Mutations in an antibody Fv modelled against a Flammeovirga DUF1844 protein

The target is a DUF1844 domain-containing protein from Flammeovirga: MDENMIAMQFANAINTTEDENQIAAMMQSAFAMLQGMNLPEENVKGIASKVAEFLVTVEVEEGSQPEKNKAKAVETLKLLIGA

The starting Fv, with its heavy chain (HC) and light chain (LC) each numbered sequentially, is: VH: QVQLVQSGAEVKKPGSSVKVSCKASGGRIRKLIIGWVRQAPGQGLEWVGSVAPEYDILNYARKFQGRVTITADKSSNIAYMELTSLRFEDTAVYYCARLAPIRERRDPSRLYLVLDVWGQGTTVTVSS VL: QSALTQPPSASGSPGQSVTISCTGTYNDGRDRELVSWYQQHAGKVPKLMIFEDDLRPSGVPDRFSGSKSGNTASLTVSGLQAEDEADYYCSSDVRLFKPAVFGGGTKLTVL

Co-folded model of the target and the binder:
């Protein structure tokens, strides 16, 4: 699983999704797939950390739906990391 | 542009606590990432931790886990580092610094941070 | 605890080149750690000199150069000047979710 592809997928979803809870669900599903591939937990958390680091830099307009989407995505990744 | 100004020197007794402030100007602290680094007399630089206030992302060095709390007050534009149960070996200059995000040259989907703007440092002396 | 080893001191005469090493474990199976270098004059705050192994921030002269080969990063100061006398620290790349590590520092003396 290519973490760059995951990061770009969710960067695009931040700008296009109408409901931030859909991004959380998509992200949980994507990471459940990684866990189902029997990757060590440390590796899954490492991928989540790198995706979160990239998404923090995604520029969004203050007060917009993309801003809500970004905040929810980062929050979801924090929970996966245990941070 | 961004500047970081820290609180003044502190003299503390063992077992007490210290809270060092770091006021940002030239930018909103909500949008910054603030790291804390200390330096004991005659010693090297040592990572303490960081906060990304917009998302409440915290990172503490294992050595300080359980004794350090790093926070940011978005309304006052001030970050804080509080260290509890002070020991003589906690005597150091404590720096805050901005962690500037950089996309990797060879992989722009990946991010790392550098300490590019530093506060002037706050001397904390632990003595009885 | 420290994963980054630097020599405690280095020296050179004006006009010469000096190289400071920083040795550690920089690779895991998937990622390469990136190295930064900080300069600290006595009594002053640290200053970023090199990032991403070999890049210079604006305002850092090109006589400061970085490189990395295997598990060793190097800072080279060419055309050594008196004002280069300072402590130099390498660090691992800082991440939002991973603590940074600093090398122990190298005191550079200009003879």

All structures and outcomes here are computed predictions rather than measurements.

The variant with HC S109E + HC L111K + LC L96Y should bind less avidly than the starting design, the first incumbent. In CDR-H3, HC Ser109 hydrogen-bonds to target Asn4, a bond that glutamate fails to keep. HC Lys111 still lies against target Thr57, but LC Tyr96 in CDR-L3 loses the leucine's backbone hydrogen bond to target Glu53. Salt bridges from HC Arg28 to target Glu62 and HC Arg30 to target Glu67 also disappear, and no single mutation can be blamed.

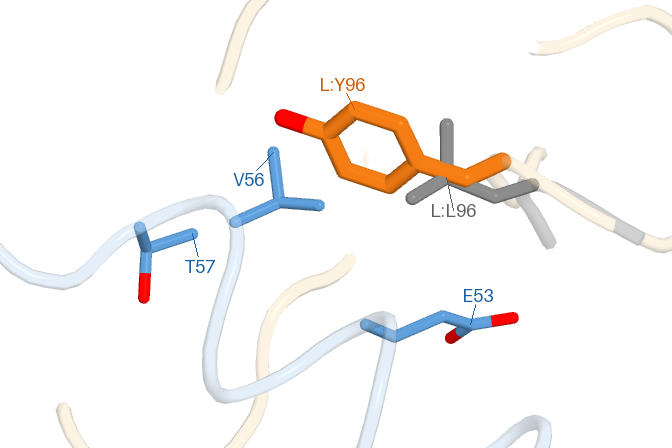
LC L96Y beside target Glu53, Val56 and Thr57, with the old side chain gray, the new one orange and target residues blue. In every panel, a dashed line is a polar contact in that particular model; the discussion ignores those that don't recur across predictions.

Swapping in HC S109T is predicted to give a stronger binder. Threonine keeps the hydrogen bond to target Asn4 and rests against Met8, where serine rested against Asn4 and Phe54. Its methyl group plausibly adds nonpolar contact without sacrificing the hydroxyl. This variant becomes the incumbent.

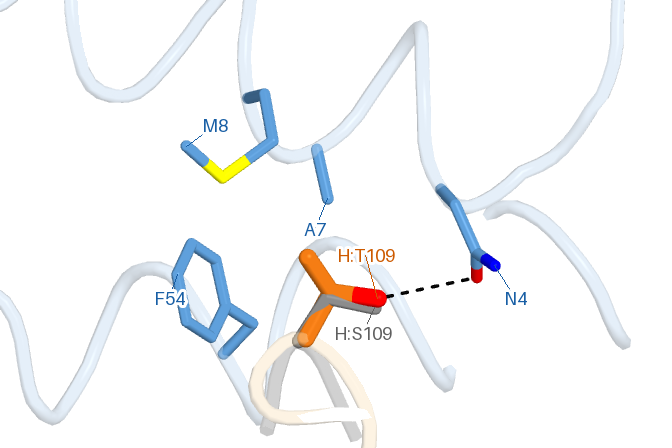
HC S109T with target Asn4, Ala7, Met8 and Phe54.

HC T109S + HC L111I + LC P57A pushes predicted binding upward. The restored serine gives up target Met8 but holds the bond to Asn4. HC Ile111 keeps the leucine's contacts with target Glu53 and Thr57 and adds Phe54, while LC position 57 in CDR-L2 stays out of contact. A better fit of the branched isoleucine against the target helix is a reasonable, though unisolated, explanation. All three mutations are carried forward.

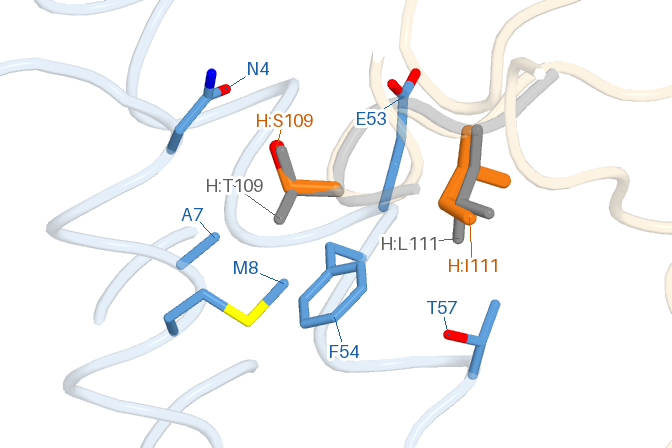
HC T109S + HC L111I with target Asn4, Met8, Glu53, Phe54 and Thr57.

HC D56S + HC I57E + HC D107E is expected to weaken the complex greatly. In the incumbent, CDR-H2 holds target Lys78 through a backbone hydrogen bond from HC Asp56 and nonpolar contact from HC Ile57, while HC Asp107 hydrogen-bonds to target Asn4. The variant cannot be placed reliably, so its contacts are unknown. Disturbing both sites together may be too much.

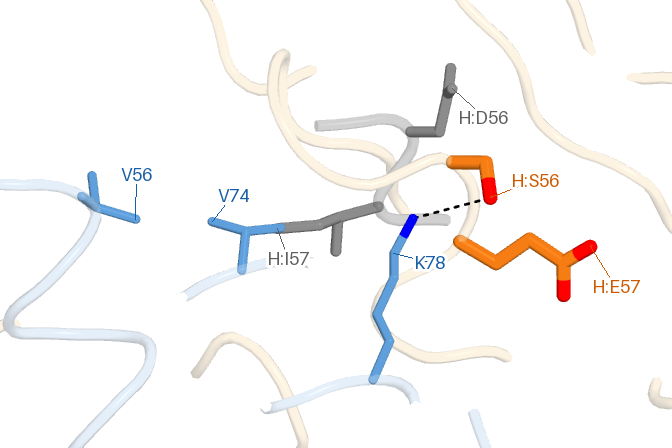
HC D56S + HC I57E near target Val56, Val74 and Lys78.

HC A100P is predicted to be affinity-reducing. Neither alanine nor proline at this CDR-H3 position touches the target consistently, so contacts do not explain the result. Proline restricts the backbone and might alter the shape of the loop.

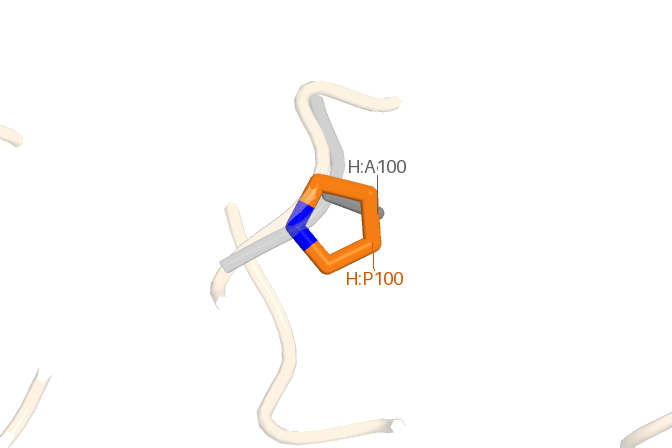
HC A100P, with no target residue close enough to draw.

The variant with HC R110Q should bind about as avidly as the incumbent. HC Arg110 forms a salt bridge with target Glu3 but also sits near the positive Lys50. Glutamine removes both the attraction and the repulsion and hydrogen-bonds to target Glu3 and Asn4, apparently an even trade. The incumbent keeps arginine.

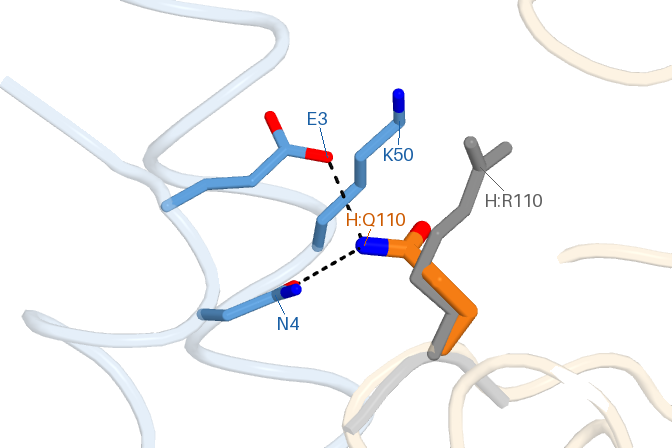
HC R110Q with target Glu3, Asn4 and Lys50.

Introducing HC S109T + LC L96V + LC F97P leaves a far weaker predicted binder, with no dependable placement on the target. In the incumbent, LC Leu96 makes a backbone hydrogen bond to target Glu53, and LC Phe97 lies across Ser49, Ala52, Glu53, Ile81 and Ala83. Since HC Thr109 was favorable earlier, suspicion falls on the CDR-L3 pair. Proline cannot cover the surface that an aromatic ring does, and it may also distort the neighboring backbone.

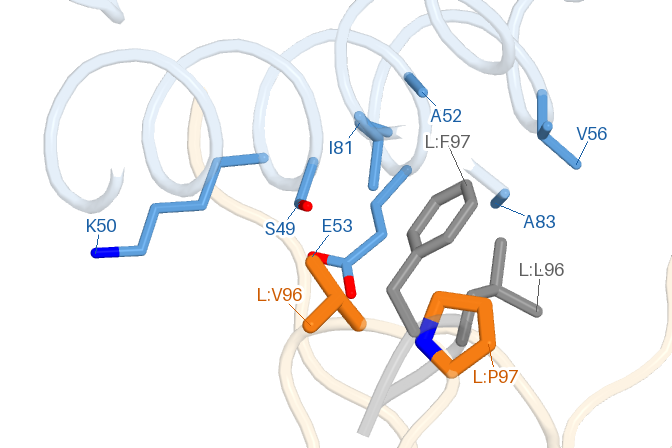
LC L96V + LC F97P laid onto the incumbent's pose, with target Ser49, Ala52, Glu53, Ile81 and Ala83.

HC D56R drives predicted binding sharply downward. The backbone hydrogen bond to target Lys78 survives, which points to the side chain as the cause. Aspartate may complement the lysine's charge or support the CDR-H2 turn, whereas arginine brings a bulky positive group close to another positive charge.

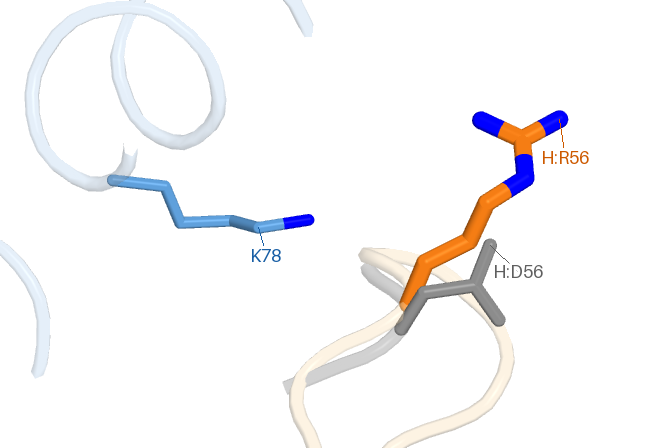
HC D56R beside target Lys78.

HC A100P + HC L113Y + LC D93Q is expected to leave the complex essentially unchanged. HC Tyr113 just reaches target Glu53, where leucine had no lasting contact, and the other two positions remain out of contact. Because the proline was unfavorable alone, one or both partners may offset it. The incumbent stands.

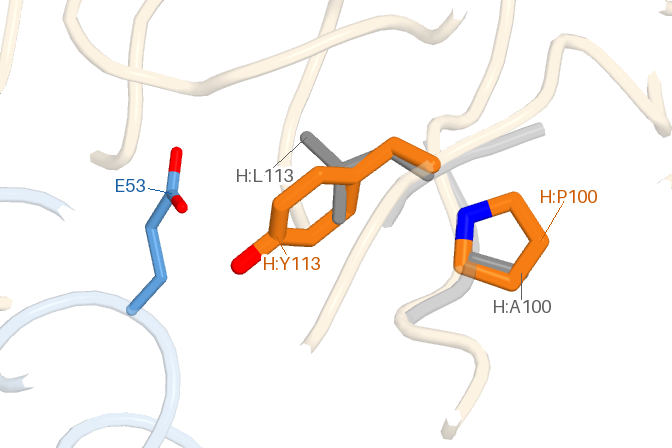
HC A100P + HC L113Y with target Glu53.

HC R28H + HC D56T is predicted to be strongly affinity-reducing, and its binding mode is unresolved. In CDR-H1, HC Arg28 forms a salt bridge with target Glu62 that a shorter, mostly neutral histidine is unlikely to maintain. Threonine removes the negative charge near target Lys78. Either could matter, although serine, arginine and threonine at HC position 56 have now all appeared in much poorer variants.

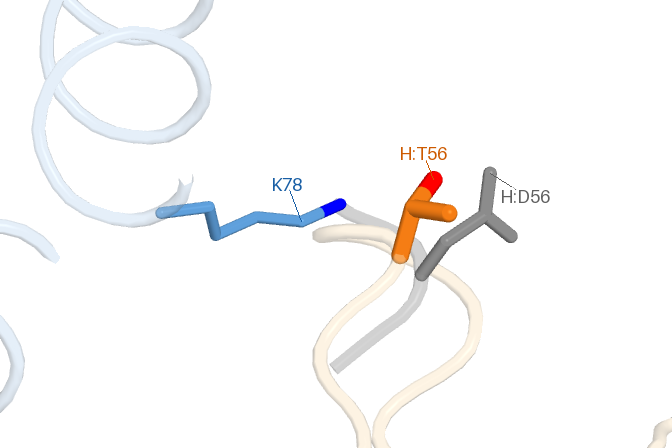
HC D56T beside target Lys78.

The variant with HC E104D + LC A100R should bind far less avidly than the incumbent. Neither position has a stable target contact before or after mutation, though the salt bridge from HC Arg110 to target Glu3 is lost. This hardly accounts for so large a drop, and an indirect effect on CDR-H3 or CDR-L3 is possible.

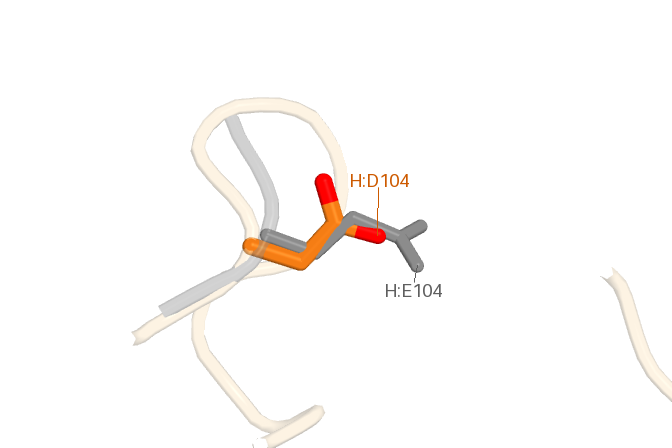
HC E104D, with no target residue within drawing range.

Swapping in HC Y55V + HC P101S + HC R110L is predicted to give a roughly equal binder. HC Tyr55 lies against target Val56, Lys70, Ala71 and Val74 and hydrogen-bonds to Lys70. Valine keeps only the Val74 contact and the backbone bond to Lys78. HC Ser101 loosens the proline's contact with target Thr57, and HC Leu110 trades the Glu3 salt bridge for packing against target Lys50. Relief of repulsion there may compensate, as may HC Glu54, which leaves target Glu67 and pairs with Lys70. The incumbent is retained.

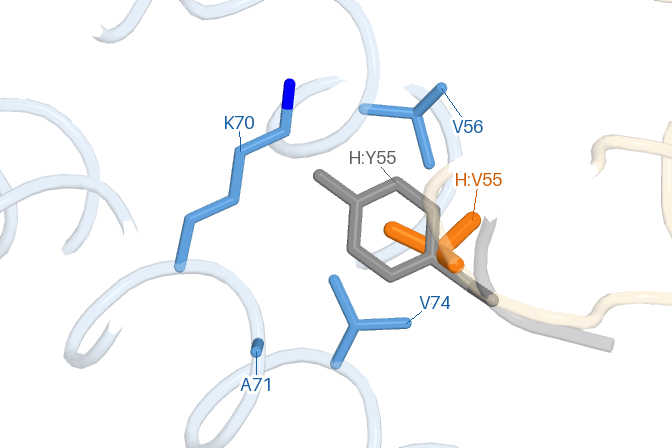
HC Y55V with target Val56, Lys70, Ala71 and Val74.

HC R103A + HC D107Y moves predicted binding downward. HC Arg103 rests against target Phe54 and HC Asp107 hydrogen-bonds to target Asn4, and neither replacement keeps a regular contact. LC Arg95 also comes near the like-charged target Lys50. These changes probably outweigh a new contact between LC Phe97 and target Lys78.

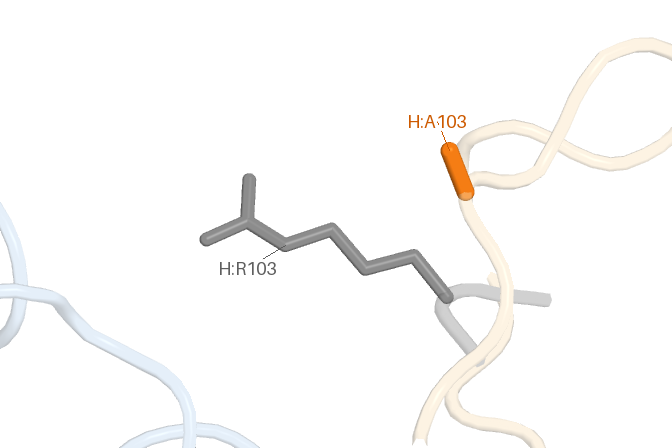
HC R103A, with the incumbent laid onto the new pose and no target residue near enough to draw.

HC E104D + HC L113Y is expected to strengthen the complex, and both mutations are carried forward. HC Asp104 remains out of contact and HC Tyr113 only grazes target Glu53 and Val56, but contacts shift elsewhere in CDR-H3. HC Asp107 gains a salt bridge with target Lys50, while HC Pro101, Arg103 and Arg110 let go of target Thr57, Phe54 and Glu3, respectively. The benefit may come from a resettled loop, though neither mutation is tested alone. In hindsight, LC A100R is the likelier cause of the earlier drop with HC E104D.

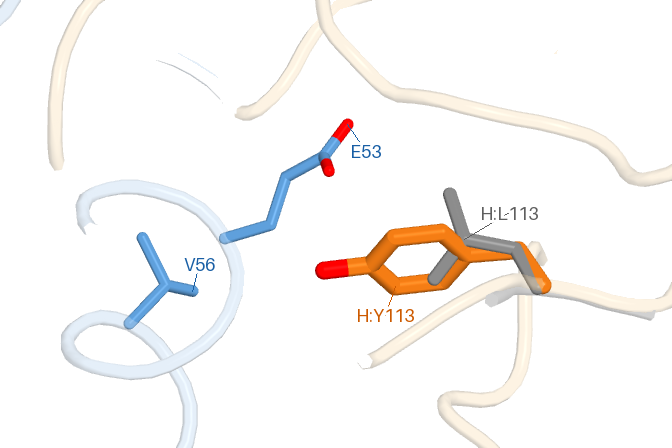
HC L113Y with target Glu53 and Val56.

HC I102E + HC I111R is predicted to be about affinity-neutral. HC position 102 stays out of contact. HC Arg111 preserves the isoleucine's contacts with target Glu53, Phe54 and Thr57 and adds a hydrogen bond to Thr57. Its long aliphatic stem can presumably stand in for a hydrophobic side chain, but no net gain follows and the incumbent is unchanged.

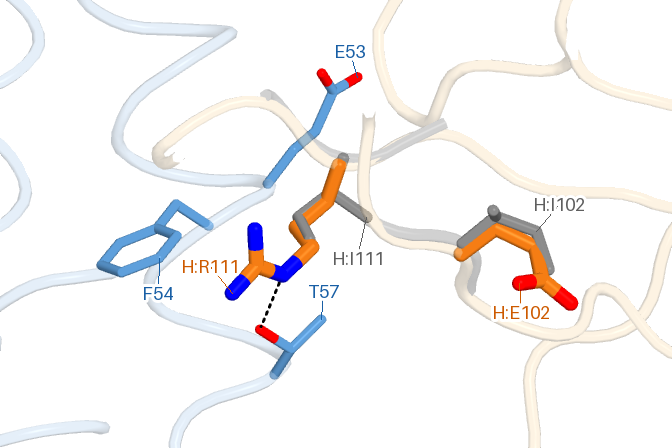
HC I102E + HC I111R with target Glu53, Phe54 and Thr57.

The best design overall carries HC E104D + HC L111I + HC L113Y + LC P57A. Its interface is modelled with confidence, and it is predicted to bind far better than the starting Fv.

Its sequence is: VH: QVQLVQSGAEVKKPGSSVKVSCKASGGRIRKLIIGWVRQAPGQGLEWVGSVAPEYDILNYARKFQGRVTITADKSSNIAYMELTSLRFEDTAVYYCARLAPIRDRRDPSRIYYVLDVWGQGTTVTVSS VL: QSALTQPPSASGSPGQSVTISCTGTYNDGRDRELVSWYQQHAGKVPKLMIFEDDLRASGVPDRFSGSKSGNTASLTVSGLQAEDEADYYCSSDVRLFKPAVFGGGTKLTVL

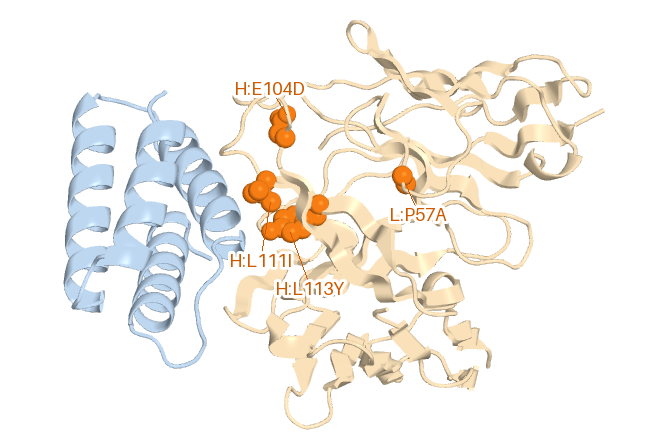
The final complex, with the target pale blue, the binder pale orange and side chains that differ from the start as orange spheres.

The predictions favor a binder that covers the target helix around Glu53 while holding Lys78 and Asn4. The helix is served by an aromatic ring at LC 97, leucine at LC 96, a salt bridge from LC Arg95 to target Glu53, and a side chain with aliphatic bulk, such as isoleucine, at HC 111. Near target Lys78 the clearest preference is for HC Asp56, with HC Ile57 alongside, and target Asn4 suits a small hydroxyl side chain at HC 109. The best design also meets target Glu62 and Glu67 with HC Arg28 and Arg30, target Glu3 with LC Arg30, and target Lys50 with HC Asp107, supported perhaps by HC Asp104 and Tyr113. HC 110 tolerates neutral side chains, and HC Tyr55 can be replaced in at least one combination. The predictions disfavor arginine at HC 56, proline introduced alone at HC 100, and combinations that remove the LC 97 ring, the HC 109 hydroxyl or HC Asp107, or that place arginine at LC 100.